Designing a nanobody against an ABM domain-containing protein

Target, a eukaryotic ABM domain-containing protein: MVYTLTVHLYANEDPESIPRIKAKLIEASRVYKQDKETVDWIVMQDVHDPRAFTIVERFEQESSQKYHLENPYWKTFDPYVVPLLGKPMDLRRHEELDISKEVKVPA

Starting nanobody, numbered sequentially along the chain: EVQLVESGGGLVQAGGSLRLSCAASGSISSDNLMGWYRQAPGKQRVVVASITSEGSTAYSNSVKGRFTISRDNAKNTVYLQMNSLKPEDTAVYYCWLLSPDHYWYWGQGTQVTVSS

Modelled complex:
């Protein structure tokens, strides 16, 4: 099962935080999407609130996250991004639902 | 599971100093990021300082040169030395720990009040 994390980030009130977070997320996506067994590492900015960002991290399976965690890039990413946030990251973990087979939706 | 306990807050006159401590206990990865946020009344929580397991530090512009973050990895304890305190430093200071798998852990906070 593809193992997927959603991470919501919210920039603090410093106006320089928005462009710094955006640039760092773009760099991080290019780095992390190359990790072994990583399906994708998608970065997004809210279309209405420029302070709101979302990361979608997709791994081939739950154990595949270990390759992401072994990448030393986090040592530059987390210390750069965390000071720019107005609140803690909201991280949620998912198994992607299998849509390869038709199902009936209960009444 | 990680627990964080802050200490060292209190009331101090402007220009004074305080030293905050935060002890982490539980299942702690050897690689982590620790630091402090503060939240003043009616304001958003902002990072004050952070420090990596290797000792690399970052500070907000408002505290650079006045505050010093340090850590004792053997004790899983982070310290914040606050010098030249100003009334605008008045806030609840929260210790935090971010593990490599991005679990965040927070303390309950300690009040720092700087009177003029």
């Amino acid at each position: 099962m593809v193992y997927t994390l959603t991470v919501h980030l919210y920039a603090n009130e410093d106006p320089e935080s928005i462009p710094r977070i955006k640039a760092k997320l773009i760099e991080a996506s290019r780095v992390y999407k190359q990790d072994k067994e990583t399906v994708d590492w998608i970065v997004m900015q809210d279309v209405h609130d420029p302070r709101a960002f979302t990361i979608v991290e997709r791994f081939e399976q739950e154990s595949s996250q270990k390759y992401h965690l072994e990448n030393p890039y986090w040592k530059t990413f987390d210390p750069y991004v965390v000071p720019l946030l107005g609140k803690p990251m909201d991280l949620r973990r998912h198994e992607e639902l299998d849509i390869s087979k038709e199902v009936k939706v209960p009444a | 599971e990680v627990q964080l306990v802050e200490s060292g807050g209190g009331l101090v006159q402007a220009g004074g100093s305080l030293r905050l401590s935060c002890a982490a206990s539980g299942s702690i990865s050897s690689d982590n990021l620790m630091g402090w946020y503060r939240q003043a009344p009616g304001k958003q929580r902002v990072v004050v300082a952070s420090i990596t397991s290797e000792g690399s530090t970052a500070y907000s512009n408002s505290v650079k040169g006045r505050f010093t973050i340090s850590r004792d990895n053997a004790k899983n304890t982070v310290y914040l030395q606050m010098n030249s305190l100003k009334p605008e430093d008045t806030a609840v200071y929260y210790c935090w720990l971010l593990s490599p798998d991005h679990y965040w852990y927070w303390g309950q906070g300690t009040q720092v009040t700087v009177s003029s």

Nothing here is measured: the structures are computed, and every effect on binding is a prediction drawn from how a model scores the interface.

1. What does N32V+T52Y do to the starting binder, our first template? Prediction: the mutant scores level with it. In CDR2, Y52 extends threonine's contact with target P79 to W74 and K75, while V32 in CDR1 gives up a faint touch on W74. Binder CDR3 loses contacts with target D78, V82 and R93, perhaps offsetting the ring's gain. The template stays.

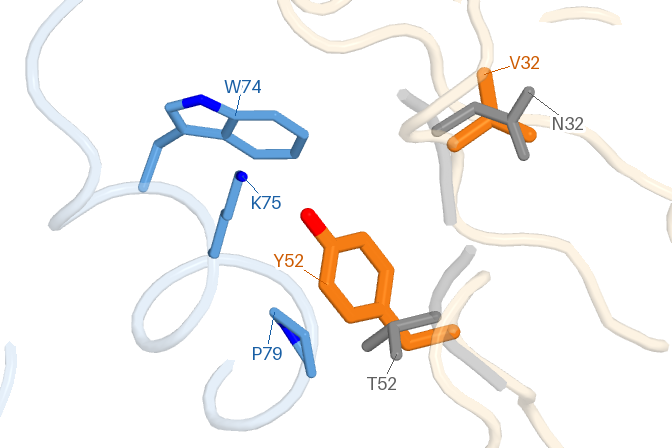
T52Y and N32V near target W74, K75 and P79, with old side chains gray, new ones orange and target residues blue. These views use one predicted model apiece and draw its polar contacts as dashes; some don't hold up in repeat predictions, and the text doesn't count them.

2. How does S50A+Y103V compare? Prediction: affinity is expected to hold steady, and the template is unchanged. Binder S50 in CDR2 only grazes target P83, so alanine has little to lose. In CDR3, valine drops Y103's packing and hydrogen bond with target R93, suggesting that those contacts are dispensable.

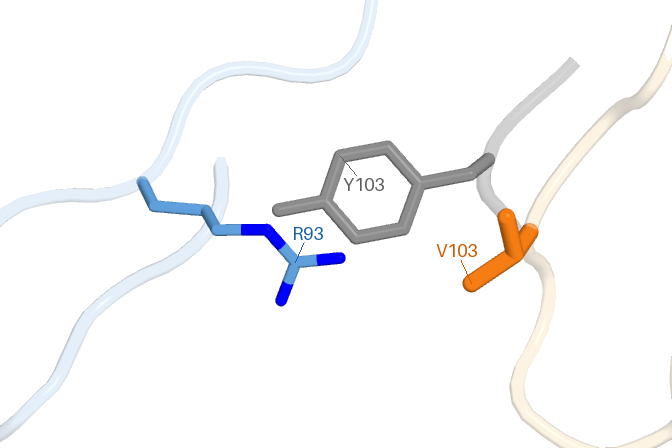
Y103V beside target R93.

3. What follows from D101F+Y103I, both in CDR3? Prediction: the score shows no real difference, so neither edit is kept. F101 lies against target L69 as aspartate does, but the backbone hydrogen bond to target R93 disappears, and I103 finds no stable partner. Added hydrophobicity seems to buy nothing overall.

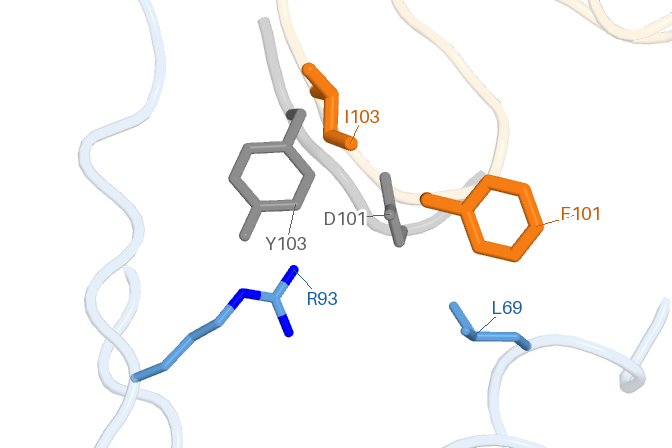
D101F and Y103I with target L69 and R93.

4. What happens with T52L+P100K? Prediction: the mutant scores far above the template and replaces it. L52 reaches target W74 and K75 as well as P79, plausibly a good nonpolar fit. In CDR3, K100 trades proline's contact with target W74 for a light touch on L69. Since Y52 reaches the same residues without an overall gain, coverage alone does not explain this result. Leucine's shape or a loop freed from proline may matter, but the edits are not separated.

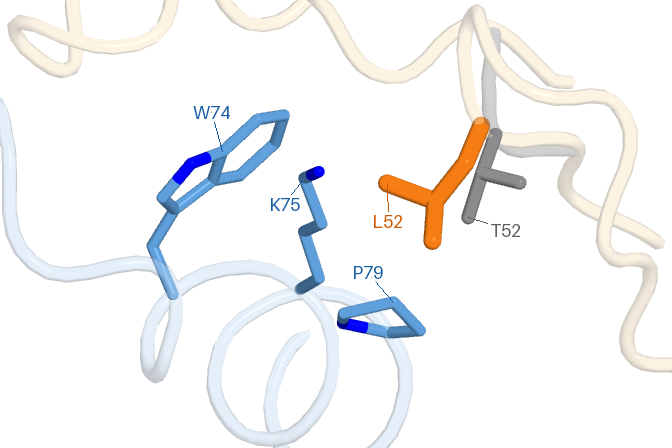
T52L with target W74, K75 and P79.

5. Where does L33I+H102R leave the design? Prediction: it is expected to reduce affinity sharply, and is dropped. I33 in CDR1 keeps target D78 and P79 and adds W74. R102 in CDR3 replaces histidine's hydrogen bond to target D78 with salt bridges to E57 and D78, while binder D101 leaves target L69. The contacts look favorable and do not explain the loss; arginine's bulk or isoleucine's branching may fit poorly.

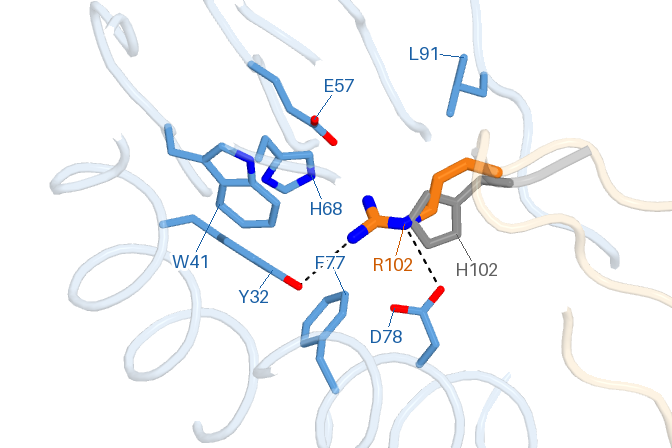
H102R among target residues including E57, D78 and L91.

6. What is the effect of S99Y+D101S in CDR3? Prediction: the mutant is superior by the score and becomes the template. Neither serine nor tyrosine at 99 has a steady target contact. S101 leaves target L69 and R93 to hydrogen-bond with D78 through both side chain and backbone. Binder H102 switches from D78 to bonds with target E57 and H68, and binder L98 gains target M89. Removing a negative charge may let the loop settle beside acidic D78, though Y99 could contribute.

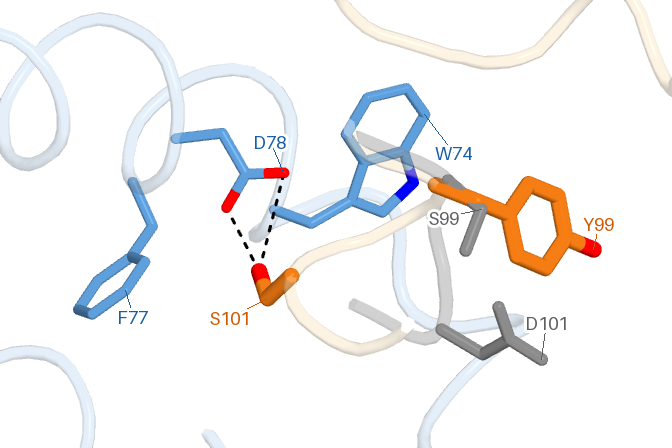
D101S and S99Y near target W74, F77 and D78, with the old binder laid onto the new pose.

7. How does D31V+L98H fare? Prediction: it scores about even with the template, which stays. V31 in CDR1 still touches target W74 and K75, without aspartate's salt bridge to K75. H98 in CDR3 loses target M89 but keeps packing on D78 and adds a hydrogen bond to it, which may compensate.

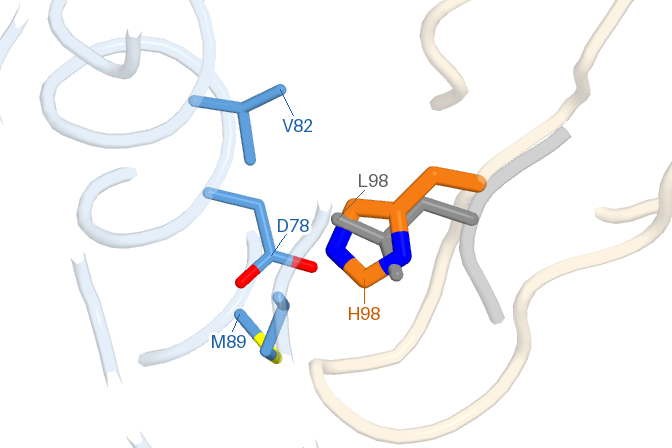
L98H with target D78, V82 and M89.

8. What comes of L98N+Y103Q? Prediction: the mutant is far inferior by the score and is discarded. N98 only brushes target D78 and V82, where leucine rests firmly on D78 and M89, and Q103 hardly reaches target R93. Because earlier mutants tolerate losing Y103, weaker packing at 98 is the likelier cause.

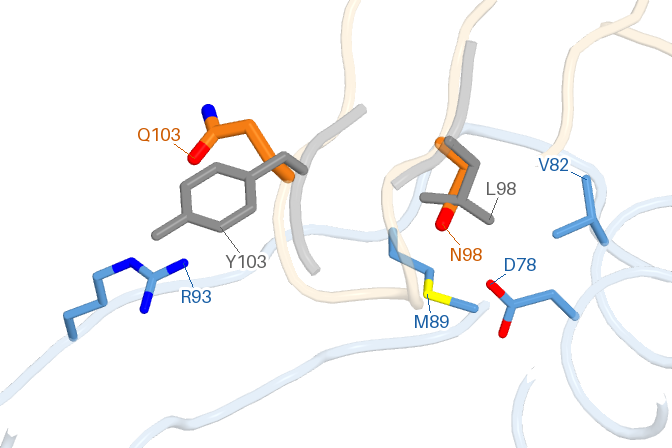
L98N and Y103Q with target D78, V82, M89 and R93.

9. What about L33E+L98Y? Prediction: a large drop in affinity is expected, and the template stands. The model cannot place this mutant reliably, so its contacts are unknown. Both original leucines touch target D78; glutamate could be repelled there, and tyrosine could crowd the site.

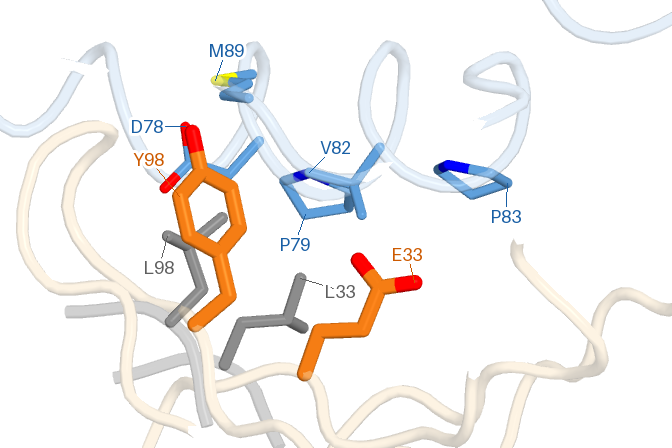
L33E and L98Y with target D78, P79, V82, P83 and M89.

10. How does the interface respond to L98P+Y103F? Prediction: the mutant scores far below the template and is set aside. P98 scarcely meets target D78, and F103 moves from target R93 to L69. The whole binder shifts, its L33 leaving target D78 and P79. Proline may both remove packing and distort the base of CDR3.

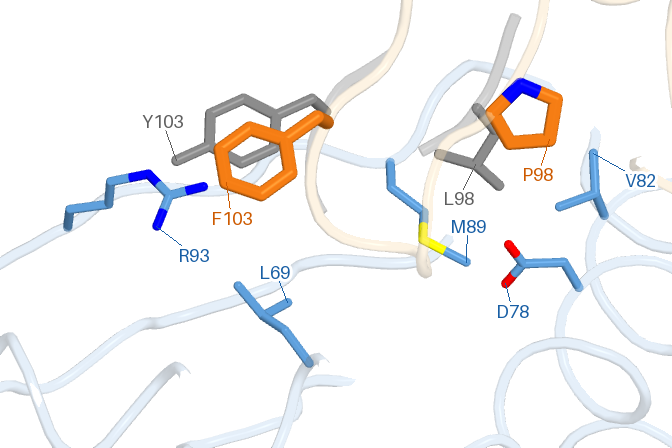
L98P and Y103F with target L69, D78, V82, M89 and R93.

11. What does L33F+S101R change? Prediction: it is expected to reduce affinity, so the template remains. F33 adds target V82 to leucine's contacts. R101 reaches target W41, F77 and M89, forms a salt bridge with E57 and hydrogen-bonds to H68, but lacks serine's side-chain bond to D78. More contacts need not mean a better fit, as burying a large charged group can be costly. Either edit could be responsible.

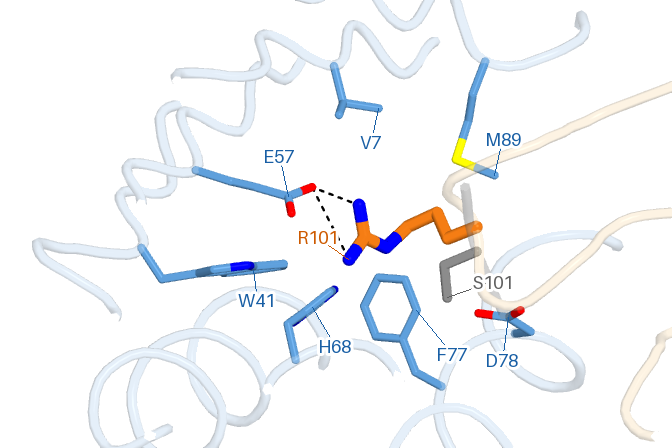
S101R among target residues including W41, E57, H68, F77, D78 and M89.

12. Where does N32D+L98N land? Prediction: far below the template by the score, and it goes no further. D32 loses asparagine's slight touch on target W74. N98 again gives up target M89 and barely meets D78, and binder Y103 loses its hydrogen bond to target R93. A second loss with N98, alongside a different edit, strengthens the case against it.

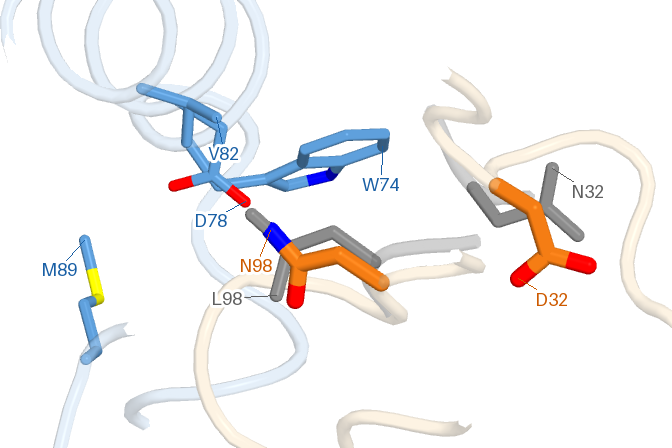
L98N and N32D with target W74, D78, V82 and M89.

13. What results from S101E+Y103R? Prediction: the mutant is inferior by the score and is not kept. E101 abandons both hydrogen bonds to target D78 for contact with L69, and R103 fails to hold target R93. Binder H102 returns to D78, undoing the rearrangement of mutant 6. Each new side chain shares its former partner's charge, so repulsion is a plausible reason.

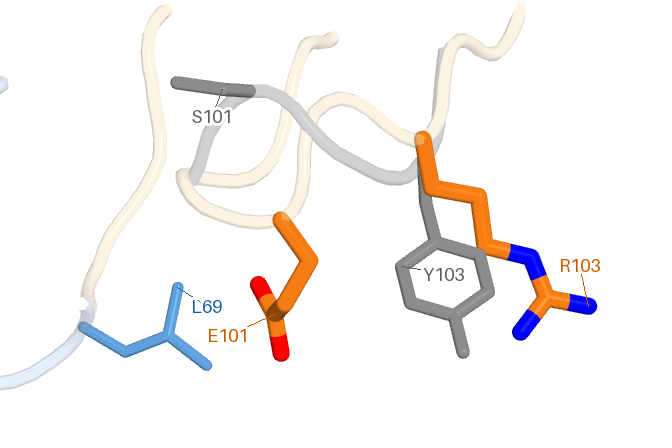
S101E and Y103R near target L69, with the old binder laid onto the new pose.

14. How does T57A+W104L perform? Prediction: it is expected to enhance affinity, and it becomes the template. Binder position 57 in CDR2 has no stable target contact before or after. In CDR3, L104 packs against target L91 instead of tryptophan's V82 and M89. Binder L33, Y37 and Y99 gain target V82, P88 and L69, respectively, although binder H102 loses its bonds to target E57 and H68. The smaller side chain may allow closer seating, but an indirect effect of A57 remains possible.

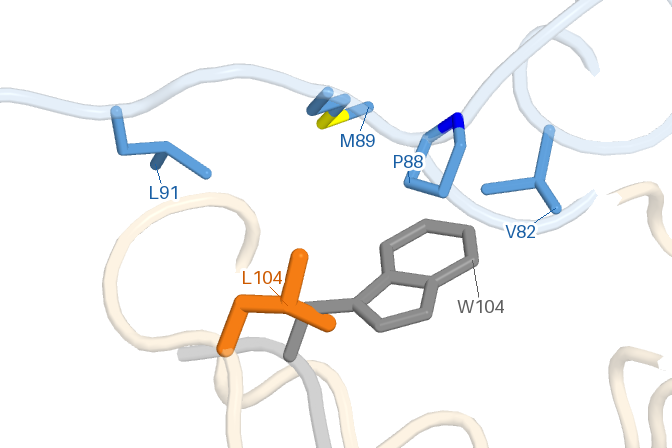
W104L with target V82, P88, M89 and L91.

15. What do we get from D31L+A58F? Prediction: the mutant scores below the template, which is retained. L31 moves from target W74 to K75, while F58 in CDR2 turns a marginal contact with target P83 into packing. Binder L33, L52 and L98 lose target P79, W74 and D78, respectively, suggesting that peripheral gains come at the expense of the center.

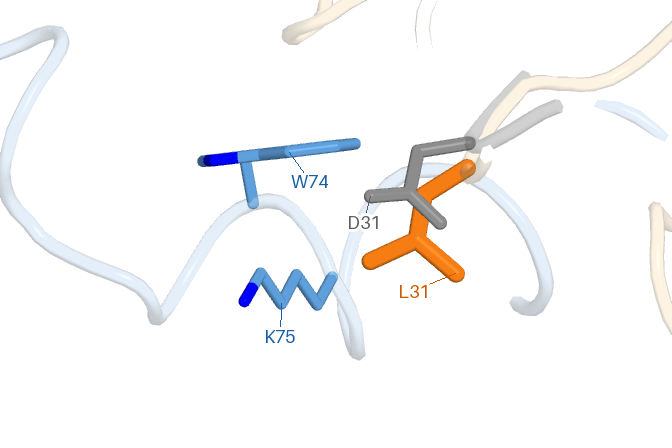
D31L near target W74 and K75, with the old binder laid onto the new pose.

16. And what about A58F+Y103D? Prediction: no appreciable change in affinity is expected, and the template carries on. F58 now rests on target P79, and D103 replaces tyrosine's packing on target R93 with a salt bridge. Several contacts gained in mutant 14 disappear, while binder H102 recovers its earlier bonds, apparently an even exchange. F58 thus seems tolerable, casting some suspicion on L31 in the previous mutant.

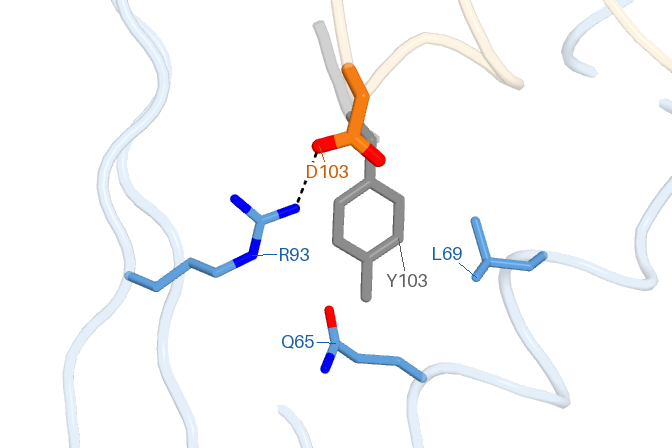
Y103D with target Q65, L69 and R93.

17. What is the outcome of D31W+K100I? Prediction: the mutant is markedly inferior by the score and is rejected. W31 spreads from target W74 onto K75 and P79, while binder L33 loses P79 and L52 loses W74. I100 keeps the packing on target L69 and W74 that lysine has in this template, but cannot make its hydrogen bond to the L69 backbone. That missing bond, crowding by tryptophan, or both may account for the loss.

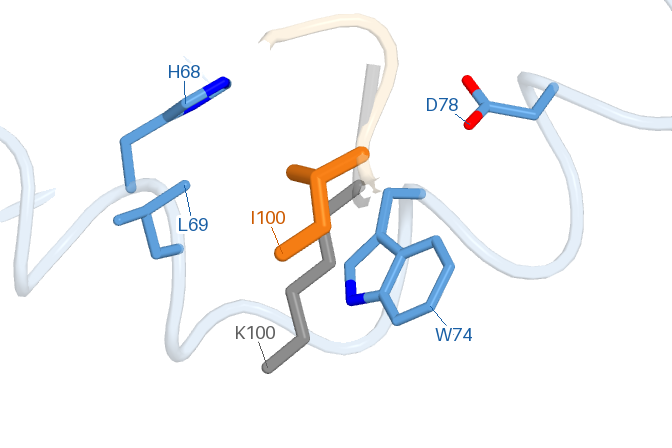
K100I with target H68, L69, W74 and D78.

18. How does N32D+L98R turn out? Prediction: it is expected to reduce affinity greatly, leaving the template in place. D32, like asparagine, only grazes target W74. R98 forms a salt bridge with target D78 but loses leucine's packing there and on M89, and binder L104 leaves target L91. Charge pairing seems a poor substitute for that packing, though D32, present in two large losses, may share the blame.

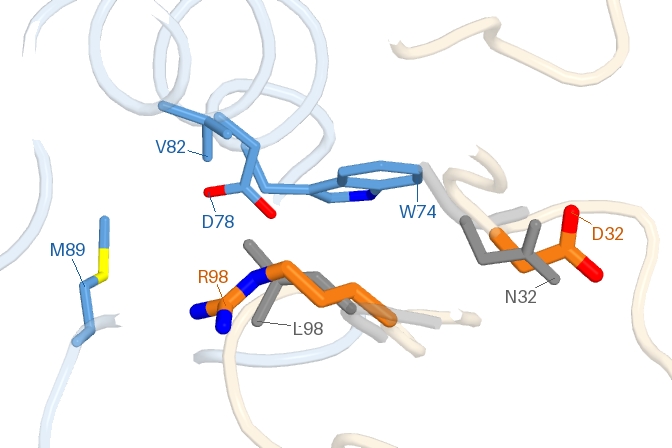
L98R and N32D with target W74, D78, V82 and M89.

The best design is mutant 14, carrying T52L+T57A+S99Y+P100K+D101S+W104L. It scores far above the start, with a confidently predicted interface.

Final sequence: EVQLVESGGGLVQAGGSLRLSCAASGSISSDNLMGWYRQAPGKQRVVVASILSEGSAAYSNSVKGRFTISRDNAKNTVYLQMNSLKPEDTAVYYCWLLYKSHYLYWGQGTQVTVSS

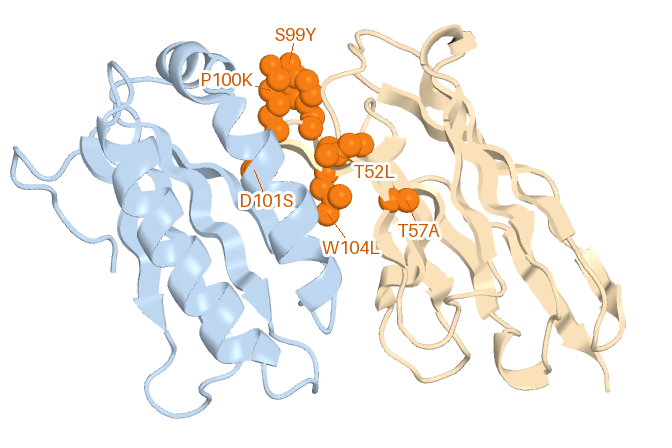
The whole final complex, with the target pale blue, the binder pale orange and side chains that differ from the start as orange spheres.

The predictions favor moderately sized nonpolar side chains over the target's helical W74, D78, P79 and V82 and nearby M89 and L91, supplied by binder leucines 33, 52, 98 and 104. Position 98 appears most sensitive: only the histidine mutant, which keeps packing on target D78, holds level.

At the CDR3 tip, they favor K100 bonding to the backbone of target L69, a small neutral S101 bonding to target D78, and H102, which finally nestles among target L5, F59, Q65, H68 and L69. Binder position 103 accepts varied chemistry, while framework Y37, R45 and W106 cover target P88.

Because edits come in pairs, individual preferences remain inferences. The predictions argue against replacing L33, large charged residues at 101 or 102, aspartate at 32, bulky hydrophobic residues at 31, and salt bridges gained at the cost of central packing.